Client: Which surface of the target does the binder cover?

Consultant: The target is a Barstar family protein from an Erysipelotrichia bacterium. An 89-residue minibinder pairs its second strand with the target's first and lays its third helix over the neighbouring sheet. All structures here are computed rather than measured, as is every gain, loss or tie in binding.

Client: The target sequence is MNIYILNGKMFTTKKEAYSYLKRILPLPTYFSNNLDSLYDCLVDYLQNATIILINQKDLLDNLNDYGKNIIDVFEDVTKNVENFTFIKQ

The starting binder is GDPAEEFRELLEEVAEEIKRAAKVKVVFDEGKIDFTLTFNLDKDEKELERFIDILEKIIERLDKDKNPELIKLLKNIAKVVKKKLKKLQ

The two are predicted to dock like this:
Amino acid sequence: MNIYILNGKMFTTKKEAYSYLKRILPLPTYFSNNLDSLYDCLVDYLQNATIILINQKDLLDNLNDYGKNIIDVFEDVTKNVENFTFIKQ
Amino acid sequence: GDPAEEFRELLEEVAEEIKRAAKVKVVFDEGKIDFTLTFNLDKDEKELERFIDILEKIIERLDKDKNPELIKLLKNIAKVVKKKLKKLQ
């Protein structure tokens, strides 16, 4: 099992958010920098993982509704992948 | 010793122990939590117990008024590792 710490302060723009996610998470090279691709890649490649998001207020302040949509992707993966855990603090 | 230096040494000890548990780069900025790390917990039961004990001892030594986000993060990591340990038992 792997634990990944994501810092919401690094989610400054949509472009920077996806650059950051690709740097931290083991996403495949075909990841397409969008929410649908993020969901699919998390389900396929992080089946036994924990994500801890810190500074979620910064993520939401920077990206507004899109930031909420990113968080919702992680929440939706927890509903469909038995050994995937997502913790917000 | 200097209380500020003792705190820095404690943070470095936490970073080194996390680094040994997973191959990650940890960057601290004193007075804030601003770090990115990834670690692998495919350890045997005894190693996980020792890792949990180290985390809990560090949490007990940290000043709750100065480092609430770090304490919360360490507690969340410990919680995840405890769940994995329970599945191995």

Each step makes substitutions in the parent, the best binder so far. What does D42→Y/L73→R do?

Consultant: It is predicted to bind much more weakly, with no reliable pose. In the parent, D42 hydrogen-bonds to the target's M1 backbone, and L73 rests on target I5, I52 and Q89. Arginine probably suits that largely hydrophobic patch poorly, though either substitution could be responsible.

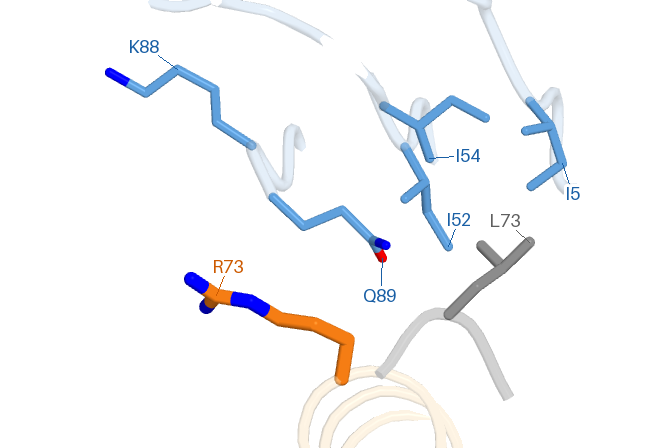
L73→R overlaid on the parent's pose near target I5, I52 and Q89, with the old side chain gray, the new orange and target residues blue. Here and below, any dashes link polar atoms that lie close in one sampled model; a bond that most other predictions lack is treated as absent in the text.

Client: And L37→V/F39→H?

Consultant: That comes out far behind in the prediction. The parent's L37 and F39 pair backbones with target I5 and I3 and pack against them. The variant has no dependable pose, perhaps because histidine is too polar here.

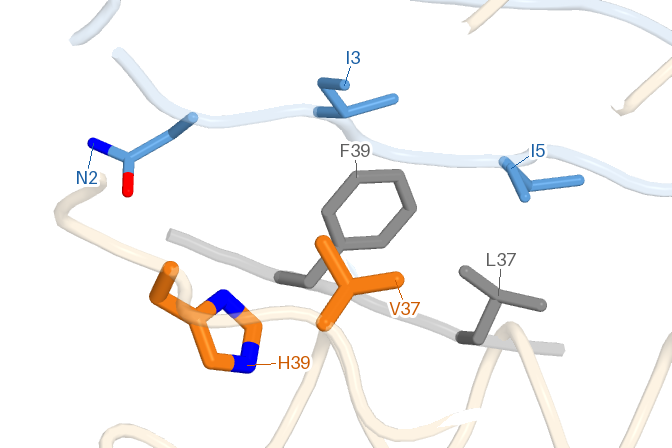
L37→V/F39→H beside target I3 and I5.

Client: What about T38→I/N76→D?

Consultant: Predicted binding is far weaker, and the placement is uncertain. The parent's T38 lies against target Y4, while N76 touches target I87 and hydrogen-bonds to Q89. Aspartate cannot donate a hydrogen bond and adds charge near the target's C-terminus, which may contribute.

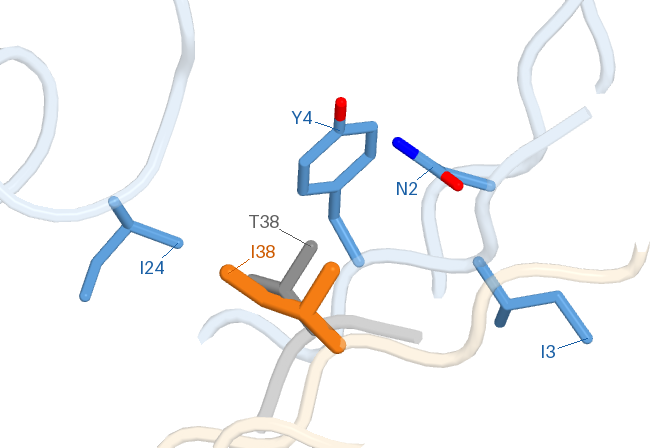
T38→I near target N2, Y4 and I24.

Client: How does F39→D/V80→E fare?

Consultant: It falls far behind in the prediction, without a trustworthy pose. F39 covers target I3 in the parent, and V80 meets target M1, I3 and T50. Burying carboxylates there would probably be costly.

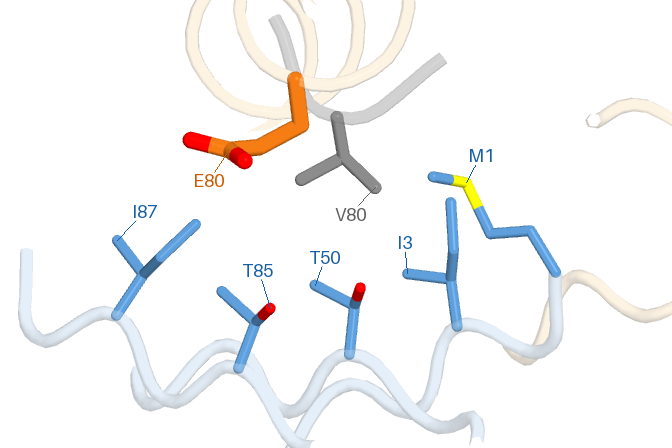
V80→E near target M1, I3 and T50.

Client: And T38→I/V80→I?

Consultant: This is predicted to bind much more weakly. I38 keeps target Y4 and adds N2, but I80 retains only target I3, losing M1 and T50. The binder's K84 also leaves M1. The larger side chain at 80 may disturb how the helix sits.

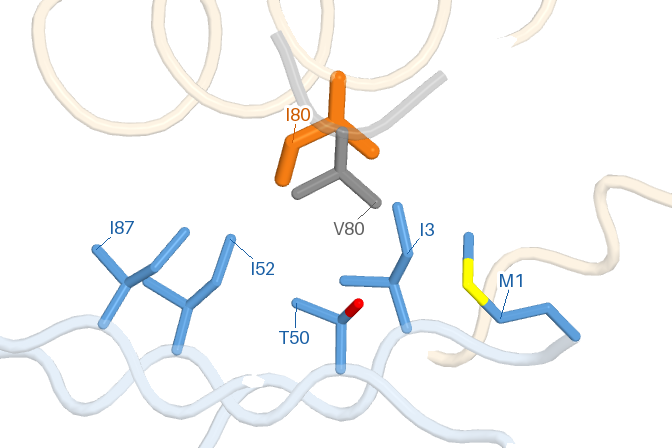
V80→I beside target M1, I3 and T50.

Client: What happens with L37→A/F39→L?

Consultant: It is predicted to bind more tightly and becomes the parent. Both positions keep their backbone bonds and packing with target I5 and I3. Binder L73 gains target I54 and D34 gains target K9, while V80 and K84 lose target M1. Smaller nonpolar side chains may let the surfaces settle together.

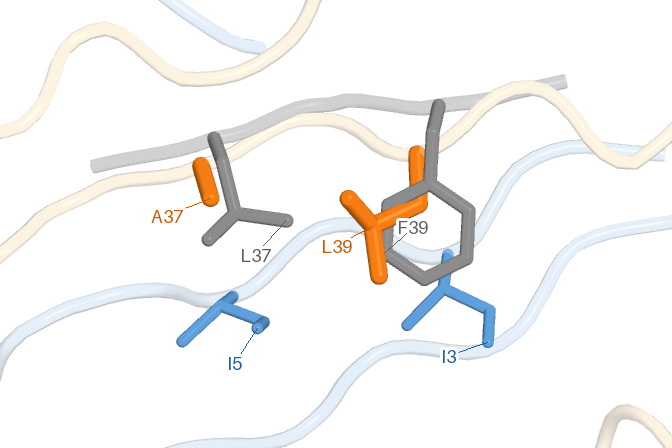
L37→A/F39→L against target I3 and I5.

Client: How about L39→R/E69→M?

Consultant: In the prediction it comes out behind. M69 keeps a backbone bond to target Q89 and reaches I54, but the binder shifts. R39 loses the pairing and packing with target I3, only grazing M1 and N2, and binder T36 leaves target Y20. Charge at 39 probably disrupts the strand pairing.

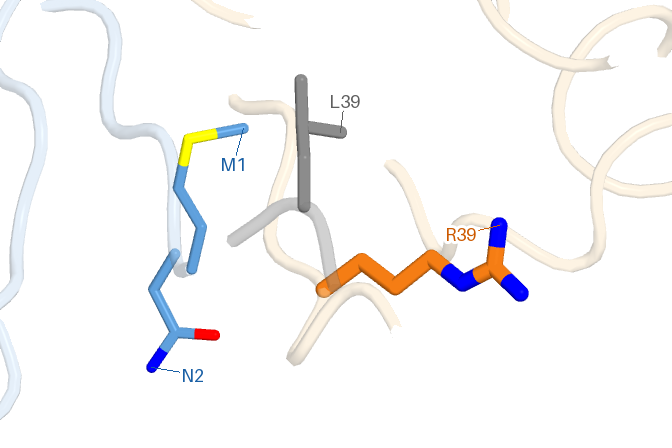
L39→R near target M1 and N2, with the parent overlaid on the new pose.

Client: And A4→D/L41→M?

Consultant: This pair comes out ahead in the prediction and is carried forward. Like leucine, M41 pairs with target M1 and packs against M1 and I3, and binder K84 regains M1. Position 4 has no stable target contact before or after, so the contacts explain little.

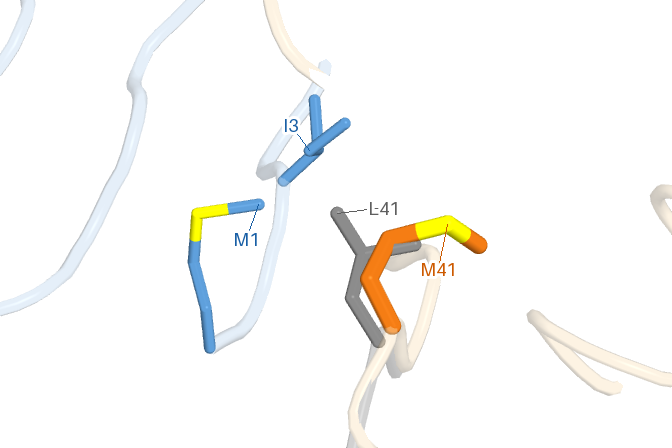
L41→M beside target M1 and I3.

Client: What does F7→R/M41→V/D53→E give?

Consultant: Weaker predicted binding. V41 keeps methionine's contacts, and positions 7 and 53 stay clear of the target. Binder N40 gains a hydrogen bond to target N2, but D34 loses target K9 and L73 loses target I5. Replacing F7 might unsettle the binder's own packing.

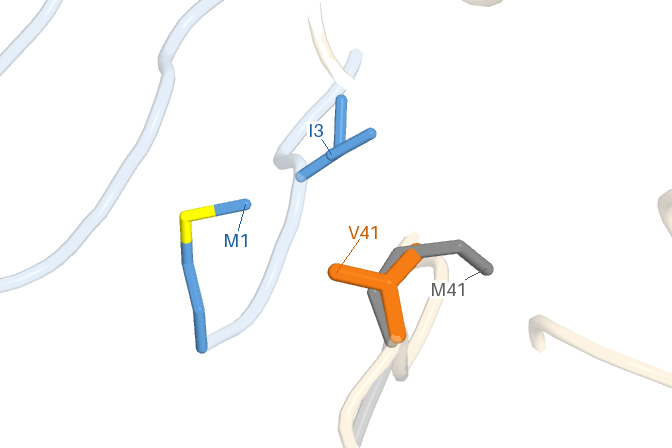
M41→V next to target M1 and I3.

Client: And T36→S/N40→E?

Consultant: The variant is predicted to bind more weakly. E40 packs against target N2, which asparagine only brushes. S36 preserves the hydrogen bond and packing with target Y20 but loses I24, plausibly for want of threonine's methyl group.

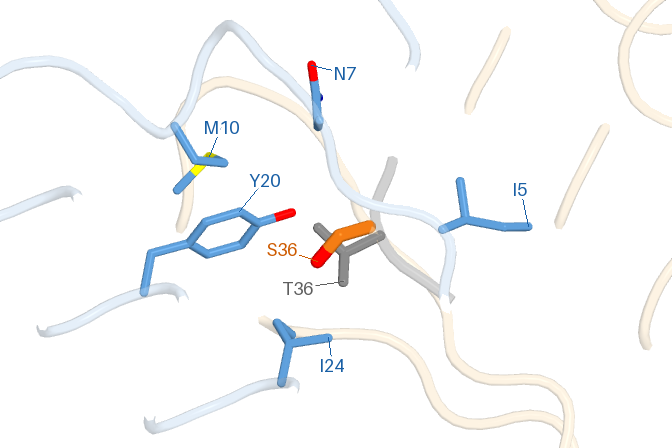
T36→S near target Y20 and I24.

Client: What about D34→N/M41→V/K84→E?

Consultant: It comes out about level in the prediction, so the parent stays. N34 still meets target N7 and K9, V41 target M1 and I3, and E84 target M1. Binder N40 gains a hydrogen bond to target N2, while D42 and K87 lose theirs to target M1 and N83.

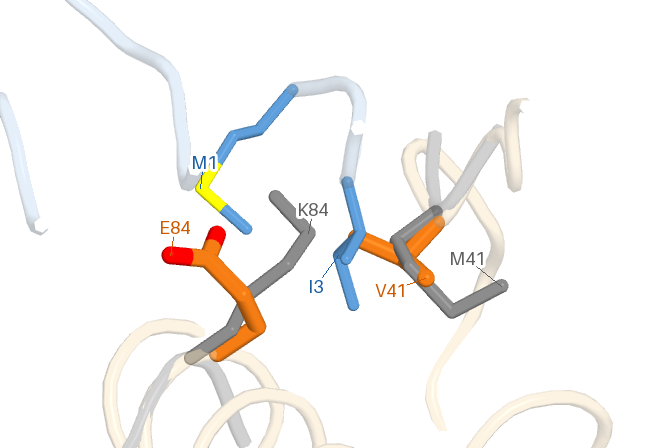
M41→V/K84→E around target M1 and I3.

Client: And L11→F/M41→V/K84→E?

Consultant: This is predicted to bind much more tightly and becomes the parent. F11 just reaches target I5, V41 keeps target M1 but loses I3, and E84 stays on M1. Binder D4 forms a salt bridge with target K9 and D29 meets target R23, while D34 loses its bond to target N7. The previous step shares two substitutions, which points to F11, perhaps through repacking of the binder, although keeping D34 could also matter.

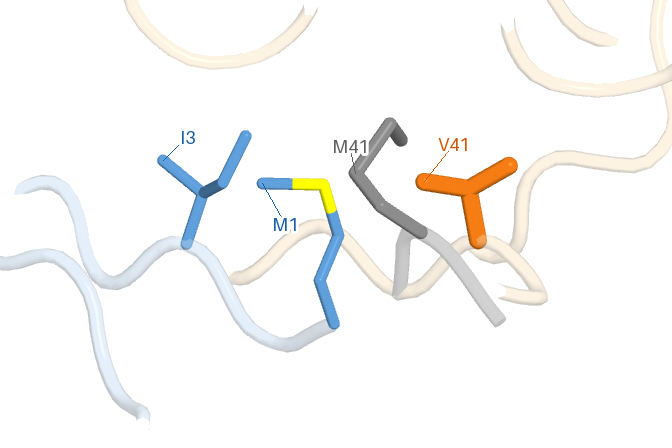
M41→V alongside target M1 and I3.

Client: How does V27→F/T38→I/V80→I do?

Consultant: It lands far behind in the prediction. I38 adds target N2 and I24 to Y4, I80 adds target I3 and I87 to T50, and position 27 stays off the target. Yet binder D4 and D29 lose target K9 and R23, so the added bulk may displace useful contacts.

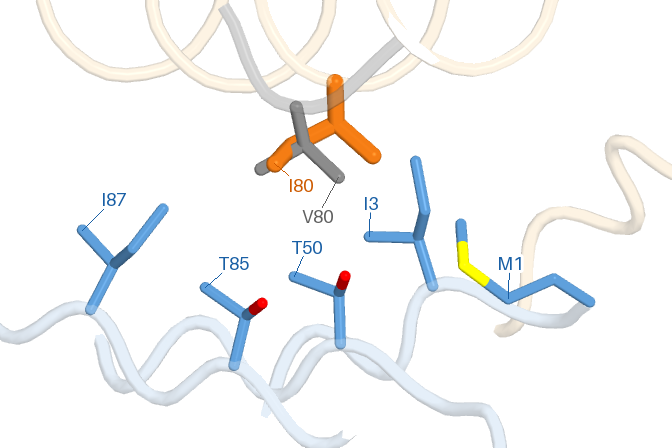
V80→I among target I3, T50 and I87.

Client: And L39→W/V41→Y/K83→F?

Consultant: Binding is predicted to be much weaker. W39 trades target I5 for I3 and loses its backbone bond to I3. Y41 loses the pairing with target M1, now scarcely touching it, and F83 gives up lysine's slight contact with target T85. The large rings probably prise the strands apart.

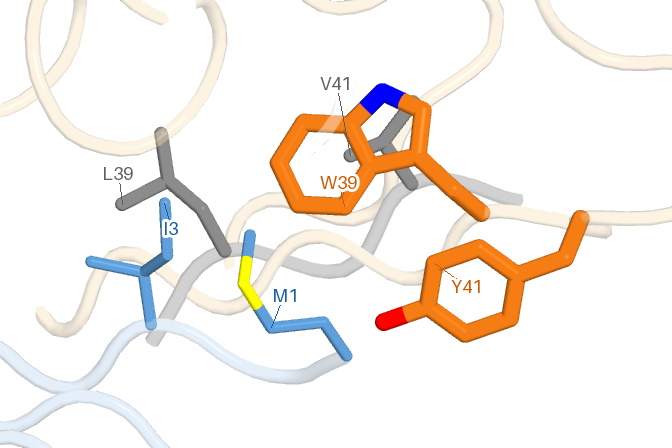
L39→W/V41→Y near target M1 and I3, with the parent overlaid on the new pose.

Client: What about T36→S/V80→I?

Consultant: The prediction puts it behind. I80 keeps target T50 and adds I87, while S36 again holds target Y20 but loses I24. That repeated loss suggests the methyl group matters, though serine never appears alone.

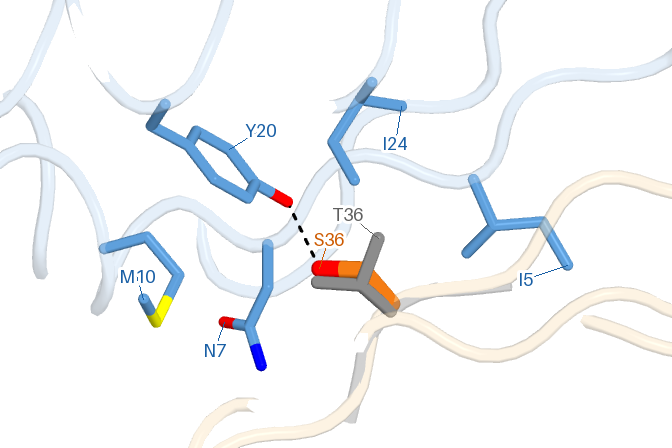
T36→S beside target Y20 and I24.

Client: And F7→R/E12→L/V27→F?

Consultant: It is predicted to bind far more weakly. F7 grazes target I54 in the parent, and none of the new side chains steadily touches the target. Binder D34 gains a salt bridge to target K9, but D4 loses its packing there and D29 leaves target R23 and I24. The effect is probably indirect, through the binder's fold.

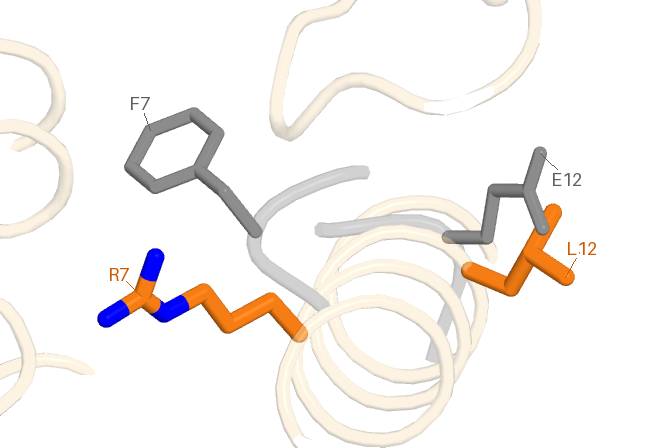
F7→R/E12→L with the parent overlaid on the new pose and no target residue near enough to draw.

Client: Which design is best overall?

Consultant: The one from step 12, carrying A4→D/L11→F/L37→A/F39→L/L41→V/K84→E relative to the start. It is predicted to bind much more tightly than the starting binder, with a confidently modelled interface.

Its sequence is GDPDEEFRELFEEVAEEIKRAAKVKVVFDEGKIDFTATLNVDKDEKELERFIDILEKIIERLDKDKNPELIKLLKNIAKVVKKELKKLQ

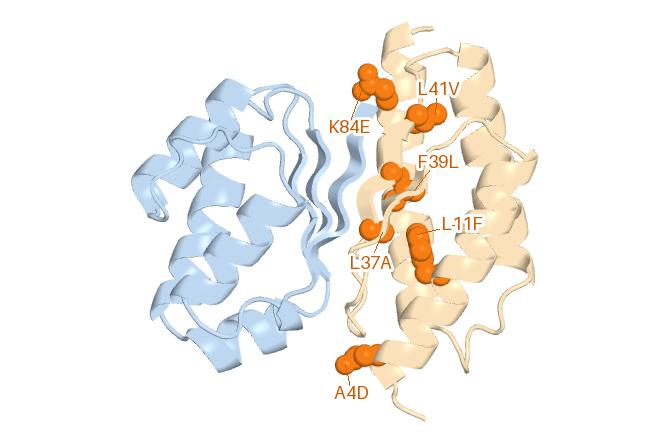
The final complex, with the target pale blue, the binder pale orange and side chains that differ from the start as orange spheres.

Client: So what does this target want from a binder?

Consultant: The predictions favor backbone pairing from binder positions 37, 39 and 41 to target I5, I3 and M1, with modest nonpolar side chains: alanine, leucine, and valine or methionine. On the helix, they favor keeping L73 over target I5 and I52, N76 by Q89, and V80 on T50. Around the edge, the best model has binder T36 spanning target Y20 and I24, aspartates 4 and 29 pairing with target K9 and R23, and F11 just reaching target I5.

They disfavor designs with charge at binder positions 39, 73 or 80, tryptophan at 39 with tyrosine at 41, isoleucine at 38 or 80, serine at 36, arginine at 7 or phenylalanine at 27. Every step combines substitutions, so each individual preference remains an inference.